Side-chain swaps in a minibinder against a GFA family protein

The starting design is a four-helix minibinder of 79 residues, modelled against a GFA family protein from Gammaproteobacteria.

Target: MKGKCLCQRVTIEVADNSNFDACHCNKCRRWGSGPFLSIDCGSDVTINGNEHISRYQSSKFAERGFCSYCGTHLFYYFIAAEEYFLSLGIIEADIDFNFNCQIFFDKKPDYYQFADSTQVLTEQEVYESFDLVDNIHNIDDL

Starting design: MSERNERMKEWYREARESLSPEERKKFRRIFLSFAQLYDEYPDEEELLDRLRSRAEKSKNKRLHKMALELMKKMLAEEQ

The two are predicted to dock like this:
Amino acid sequence: MKGKCLCQRVTIEVADNSNFDACHCNKCRRWGSGPFLSIDCGSDVTINGNEHISRYQSSKFAERGFCSYCGTHLFYYFIAAEEYFLSLGIIEADIDFNFNCQIFFDKKPDYYQFADSTQVLTEQEVYESFDLVDNIHNIDDL
Amino acid sequence: MSERNERMKEWYREARESLSPEERKKFRRIFLSFAQLYDEYPDEEELLDRLRSRAEKSKNKRLHKMALELMKKMLAEEQ
């Protein structure tokens, strides 16, 4: 799959992955004025136009990347693992994307809702994802 | 800043060297969740207290303790 910023100075190539998640945490909503829809692309990421990427280290553990020219939000970068979570909105692929999960669902404000049925994880369940799988809440089960 | 990030990458790799492939998947998920929680709770004492409490109740106590010690190591880097 290939992603591009609005001005096309930055292009990003990744392996195909049809699964995306929404993150409702406070920092994601402040950054993009809504949930961050992203695809876990791992470390096998090819960037063209890296000189046009500004990276803001939003915590000790993460950077948020955006195009320095057009401002397009590109990714969340998990520094220690060298792993990229690409913005779904930059991806130009004609594939059937799957809305897999909503994380930090307990941080989601009341003024929006996705119509899709998804698995949801609270802040606590994100933290304990492998230990408390039986407590995962599906929107259909709410 | 770049030096600290390179040490974090090295420490993350080292922490996982003894883990099986299945354990590495779990550890990655546990540690990513800790990093995401740090974005919500930048007060390190509050974060560490929450993580310590959860590690004690986890079915994967060993992996949670390893992830917690790694996070403490990374947070202490800037002493």
């Amino acid at each position: 799959m290939k992603g591009k910023c609005l001005c096309q100075r930055v292009t990003i190539e990744v392996a195909d992955n049809s699964n995306f998640d929404a993150c409702h945490c406070n920092k994601c909503r402040r950054w993009g004025s809504g949930p961050f829809l992203s695809i876990d692309c791992g470390s096998d990421v090819t960037i063209n136009g890296n000189e046009h990427i500004s990276r803001y280290q939003s915590s000790k553990f993460a950077e948020r990347g955006f195009c320095s020219y057009c401002g397009t939000h590109l990714f969340y970068y998990f520094i220690a693992a060298e792993e990229y979570f690409l913005s779904l909105g930059i991806i130009e692929a004609d594939i059937d994307f799957n809305f897999n999960c909503q994380i930090f669902f307990d941080k989601k404000p009341d003024y929006y809702q996705f119509a899709d049925s998804t698995q949801v994880l609270t802040e606590q369940e994100v933290y304990e994802s492998f230990d408390l799988v039986d407590n995962i809440h599906n929107i259909d089960d709410l | 800043m770049s030096e600290r990030n390179e040490r974090m990458k090295e420490w993350y790799r080292e922490a996982r060297e003894s883990l099986s492939p299945e354990e590495r998947k779990k550890f990655r998920r546990i540690f990513l969740s800790f990093a995401q929680l740090y974005d919500e709770y930048p007060d390190e004492e509050e974060l560490l207290d929450r993580l310590r409490s959860r590690a004690e109740k986890s079915k994967n106590k060993r992996l949670h303790k390893m992830a917690l010690e790694l996070m403490k190591k990374m947070l202490a880097e800037e002493q």

Helix 1 lies against target Ile79 to Glu82. Helix 2 runs across target Phe61, Phe78 and Phe104. Helix 3 meets target Tyr127, and helix 4 rests on target Lys60 and Phe61. All structures and outcomes here are computed, not measured. Each mutant is built on the best design so far and compared with it. Residues are the binder's unless marked as the target's.

Mutant R28E+Y38R+E44N alters helices 2 and 3. Arg28 pairs with target Asp40 and Glu83, Tyr38 lies against target Ser59, Lys60 and Phe61, and Glu44 pairs with that lysine. The predicted effect on binding is strongly unfavorable. Glu28 and Asn44 find no steady partner, and Arg38 keeps only target Phe61. Arg29 takes over the acidic pair, apparently without making up for the losses.

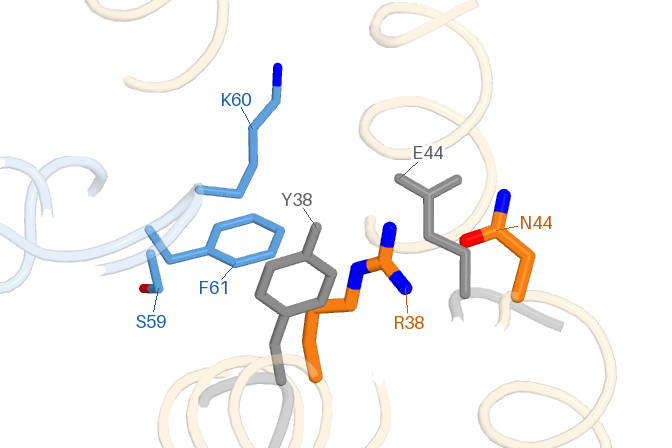
Y38R and E44N near target Ser59, Lys60 and Phe61, with old side chains gray, new ones orange and target residues blue. The close-ups each come from a single predicted structure, whose polar contacts are dashed; the text counts only contacts that most of the models share.

R4D+F34L changes Arg4, which grazes target Gln57 and Lys60 from helix 1, and Phe34, which meets target Tyr127 from helix 2. Predicted effect: essentially none. Leu34 keeps that contact, so a ring seems optional here. The salt bridges from Asp39 and Glu44 disappear at no evident net cost.

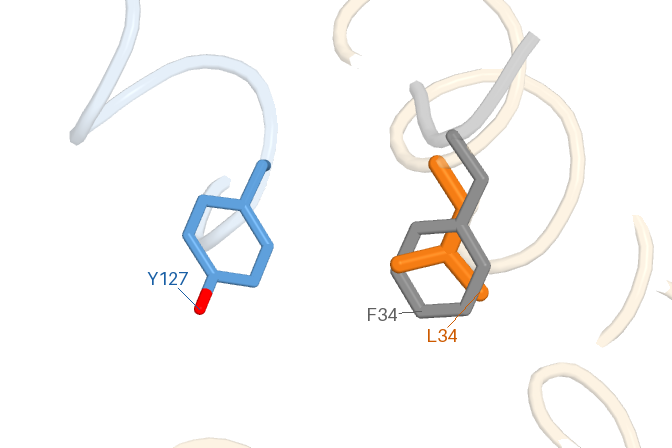
F34L beside target Tyr127.

N5H+S58N replaces Asn5, against target Ile79, and Ser58, a loop residue with no steady partner. The mutant is predicted to underperform the start. His5 hydrogen-bonds to target Gln57 and Glu63, and Asn58 to target Asp131, while Lys9 leaves target Ile79. The contacts do not readily explain the decline.

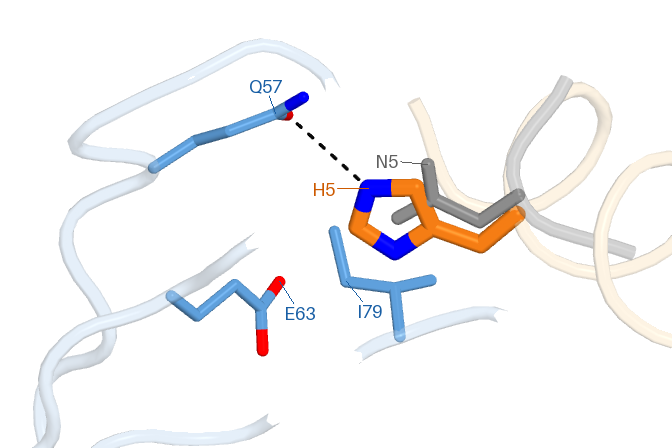
N5H with target Gln57, Glu63 and Ile79.

In L32I+Y41H+K59Q, the original Leu32 touches target Phe78 and Phe85, loop residue Tyr41 hydrogen-bonds to target Glu123, and Lys59 has no steady contact. The computed call is neutral. Ile32 keeps only target Phe78 and His41 hardly reaches the glutamate, but Ala35 now meets target Phe78, perhaps compensating.

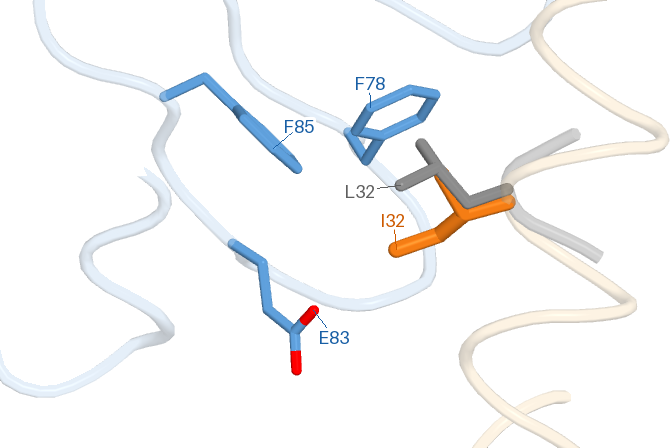
L32I with target Phe78, Glu83 and Phe85.

R4Q+M74F+L75D alters peripheral Arg4 and helix 4, where Met74 and Leu75 cover target Phe61 and Leu75 also touches target Lys60. Predicted effect: unfavorable. Phe74 keeps the ring contact, while Asp75 abandons it for a salt bridge to the lysine. Charge may be a poor substitute for nonpolar cover here.

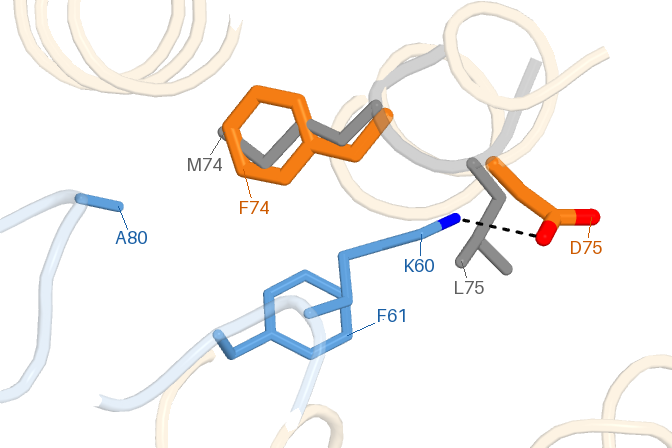
M74F and L75D near target Lys60, Phe61 and Ala80.

R29Q+S33P+R54Q changes residues facing one target helix: Arg29 touches its Ser129 and Phe130, Ser33 its Val126 and Tyr127, and Arg54 its Gln124, Tyr127 and Glu128. The mutant is expected to roughly match the start. Nonpolar contacts remain at each position while hydrogen bonds and the Arg54 salt bridge go, suggesting these polar links matter little.

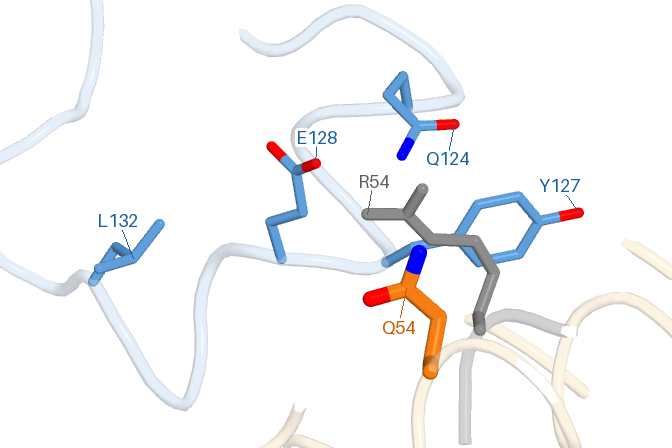
R54Q with target Gln124, Tyr127, Glu128 and Leu132.

K9L+Q36L+K59Q replaces Lys9, which lies along target Ile79 and Ala80 and pairs with target Glu82, Gln36, which rests on target Phe104, and the unpartnered Lys59. The computed verdict is strongly unfavorable. Leu9 loses the salt bridge and target Ile79, while Leu36 stays on the ring. K59Q also appeared in a neutral mutant, so the leucines are likelier causes, though neither is isolated.

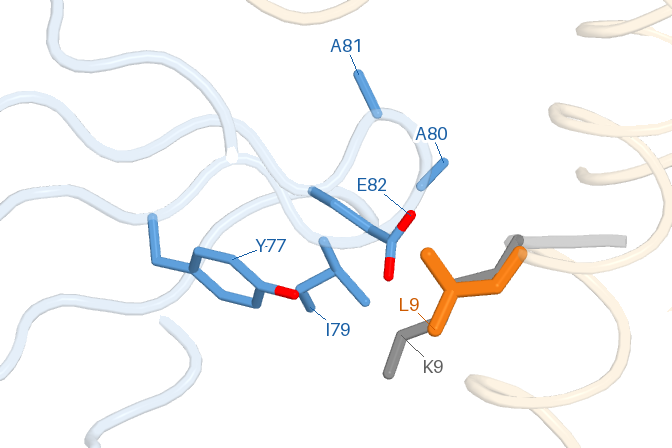
K9L with target Tyr77 and Ile79 to Glu82.

M8E+R29D+Q36N changes Met8, which touches target Phe61 and Ile79 from helix 1, along with Arg29 and Gln36, on target Phe130 and Phe104 respectively. Predicted effect: unfavorable. Glu8 turns to target Lys60, Asp29 stays on target Phe130, and the shorter Asn36 moves to target Tyr127. Uncovering hydrophobic surface probably outweighs the new salt bridge.

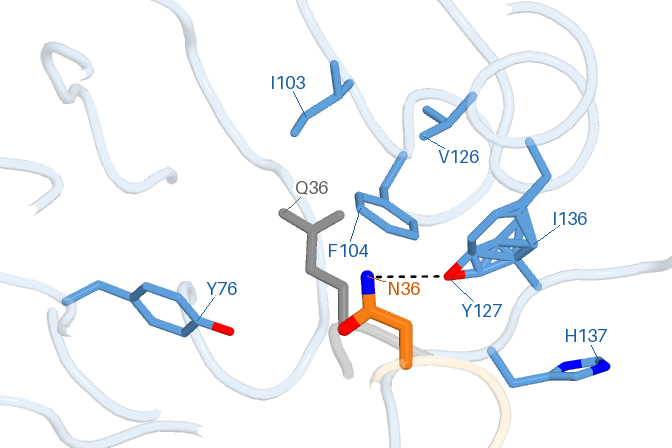
Q36N among target residues including Phe104, Val126 and Tyr127.

R4D+Y12I+S33F alters Arg4 at the rim, Tyr12, which lies over target Ala80 and Ala81 from helix 1, and Ser33, against target Val126 and Tyr127. The mutant is predicted to fall far below the start. No reliable pose emerges. R4D was tolerated earlier, so losing the flat ring at 12 or crowding position 33 seems more likely responsible.

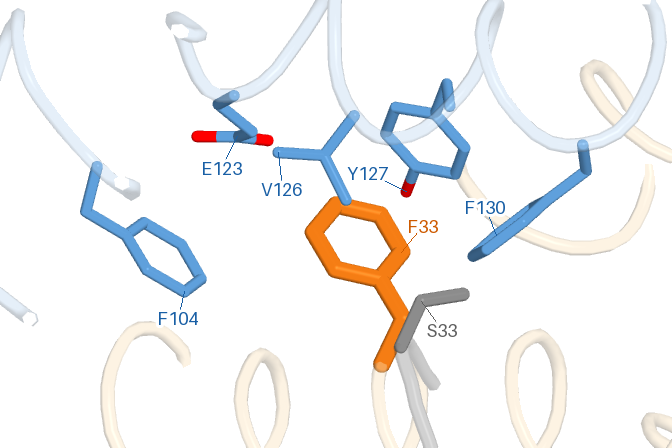
S33F with target Phe104, Glu123, Val126, Tyr127 and Phe130.

Y12R+Y38F+D39N changes Tyr12 on the target's alanines, Tyr38 on target Ser59 to Phe61, and Asp39, which pairs with target Lys27 and hydrogen-bonds to target Ser59. The computed call is strongly unfavorable. The model cannot place the binder with confidence. A ring, a hydroxyl and a negative charge are removed together, so their effects cannot be separated.

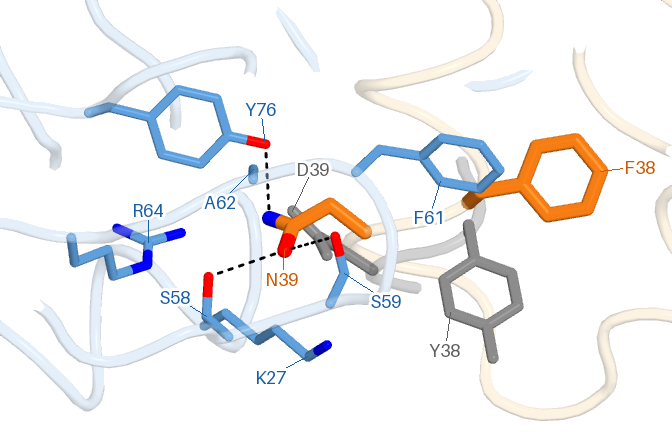
D39N and Y38F among target residues including Lys27, Ser59 and Phe61.

N5I+Y12I+F31M replaces Asn5 on target Ile79, Tyr12 on the neighboring alanines, and Phe31, which meets target Phe61 and Phe78 from helix 2. Predicted effect: strongly unfavorable. Again the placement is uncertain. Every mutant lacking a ring at 12 has fared this way, hinting that the small alanines need a broad, flat partner.

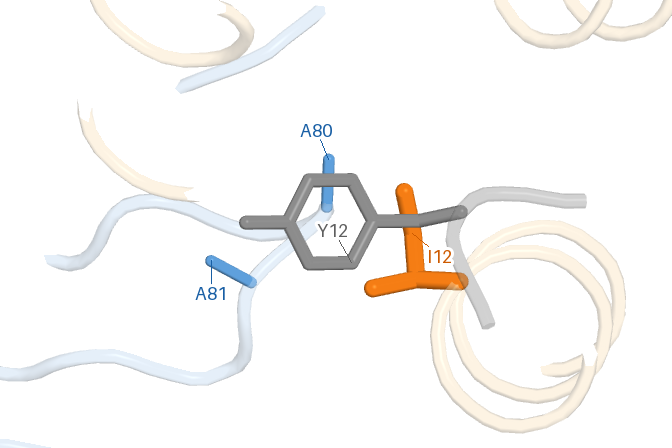
Y12I over target Ala80 and Ala81.

S33K+L51M+R54Q changes residues that all touch target Tyr127: Ser33, Leu51 through its backbone, and Arg54, which also pairs with target Glu128. The mutant is predicted to outbind the start and becomes the best design so far. The pose shifts: Lys33 and Arg29 reach target Leu142, Met51 has no steady contact, and Gln54 only brushes target Leu132. The gain may come from this rearrangement, and no single swap can be credited.

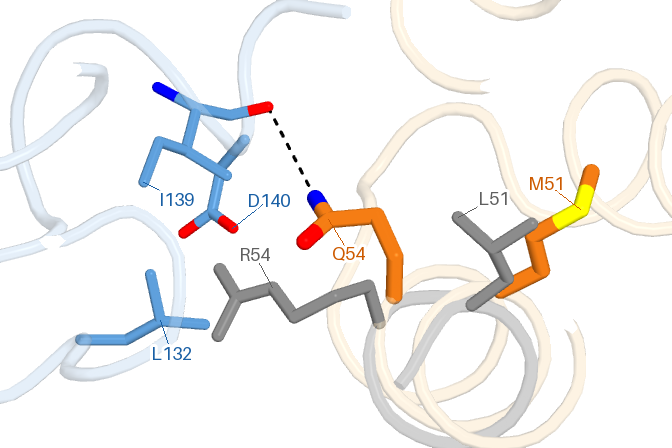
R54Q and L51M near target Leu132, Ile139 and Asp140, with the old binder laid onto the new pose.

On this new background, R28Y+L75Q replaces Arg28, still paired with target Asp40 and Glu83, and Leu75, on target Lys60 and Phe61. The computed verdict is strongly unfavorable. Tyr28 hydrogen-bonds to both acids and touches target Phe78 and Ala81, but brings no charge, and Gln75 leaves target Phe61. As with the earlier swaps at these positions, lost charge pairing and lost nonpolar cover are plausible causes.

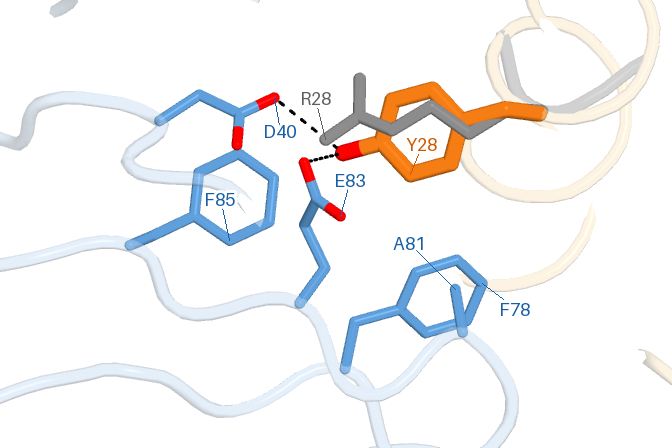
R28Y with target Asp40, Phe78, Ala81, Glu83 and Phe85, with the old binder laid onto the new pose.

Y12I+Y38T+Y41E removes tyrosines from target Ala80 and Ala81, target Lys60 and Phe61, and target Lys107, respectively. Predicted effect: strongly unfavorable. No dependable complex is modelled. This fits a need for a ring at 12, though every mutant that changes Tyr38 has also fared very poorly.

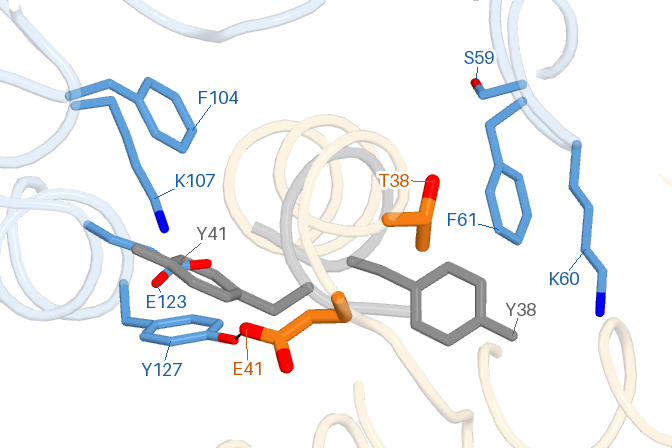
Y41E and Y38T among target residues including Lys60, Phe61 and Lys107.

R4K+R29L+A35S changes Arg4, near the like charge of target Lys60, Arg29, on target Leu142, and Ala35, against target Phe61 and Phe78. The mutant is expected to underperform the best design so far. Lys4 has no steady partner, Leu29 moves to target Phe130, and Ser35 loses target Phe78. A hydroxyl may sit poorly between these rings.

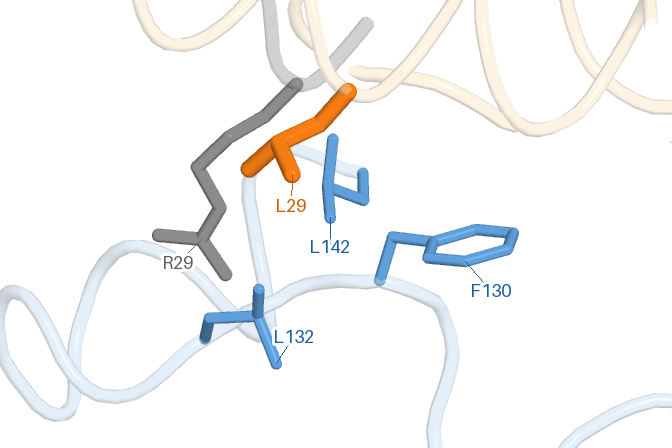
R29L with target Phe130, Leu132 and Leu142.

N5V+K9V+L37D replaces Asn5, touching target Gln57 and Ile79, Lys9, along target Ile79, Ala80 and Glu82, and Leu37, on target Phe104 and Phe130. The computed call is neutral. The valines keep part of the helix 1 packing. Asp37 hydrogen-bonds to target Tyr127 but sits near acidic target Glu123, so gains and losses may cancel.

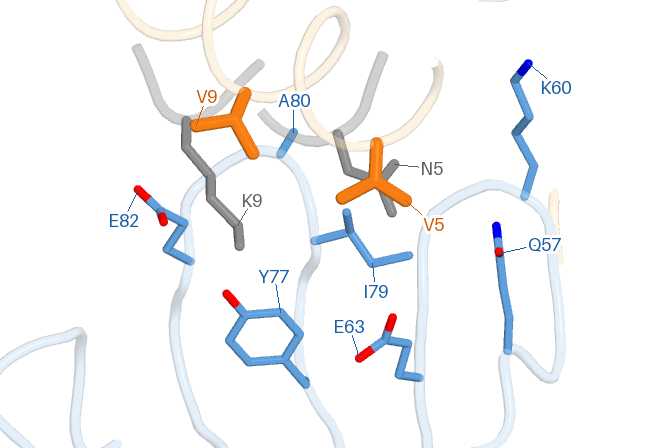
K9V and N5V among target residues including Gln57, Ile79, Ala80 and Glu82.

Y12F+R29Q changes Tyr12, on target Ala80 and Ala81, and Arg29, on target Leu142. Predicted effect: favorable, and both swaps are kept. Phe12 and Gln29 retain those contacts, and Asp39 gains a hydrogen bond to the backbone of target Lys60. The hydroxyl at 12 appears dispensable, but the contacts do not show which swap helps.

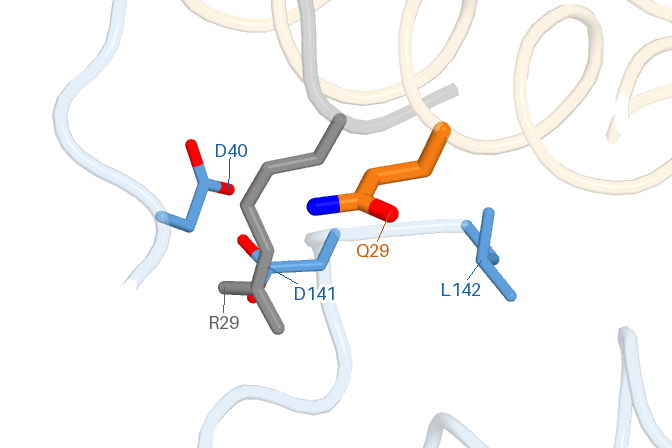
R29Q with target Asp40, Asp141 and Leu142.

The overall best design is Y12F+R29Q+S33K+L51M+R54Q. It has a confidently modelled interface and is predicted to bind far better than the start.

Final design: MSERNERMKEWFREARESLSPEERKKFRQIFLKFAQLYDEYPDEEELLDRMRSQAEKSKNKRLHKMALELMKKMLAEEQ

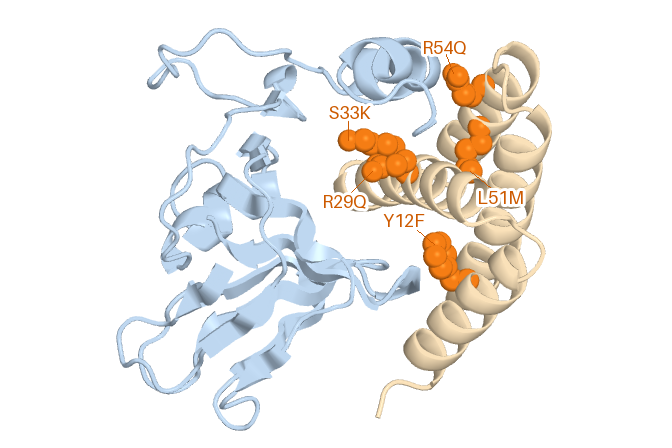
The final complex, with the target pale blue, the binder pale orange and side chains that differ from the start as orange spheres.

The predictions favor nonpolar cover for target Phe61 and Phe78, supplied by Met8, Phe31, Leu32, Ala35, Tyr38, Met71, Met74 and Leu75. They also favor an aromatic ring at 12 over target Ala80 and Ala81, arginine at 28 facing target Asp40 and Glu83, and glutamine at 36 on target Phe104. Asp39 supplies hydrogen bonds around target Ser59 to Phe61. Near target Val126 to Phe130 there is more freedom, with lysine at 33 and glutamine at 29 and 54 in the best combination.

Since swaps always came in groups, single-position lessons remain inferences. The predictions argue against losing the ring at 12, the positive charge at 28 or the tyrosine at 38, and against putting polar side chains at 8, 35 or 75, even when these offer a new salt bridge.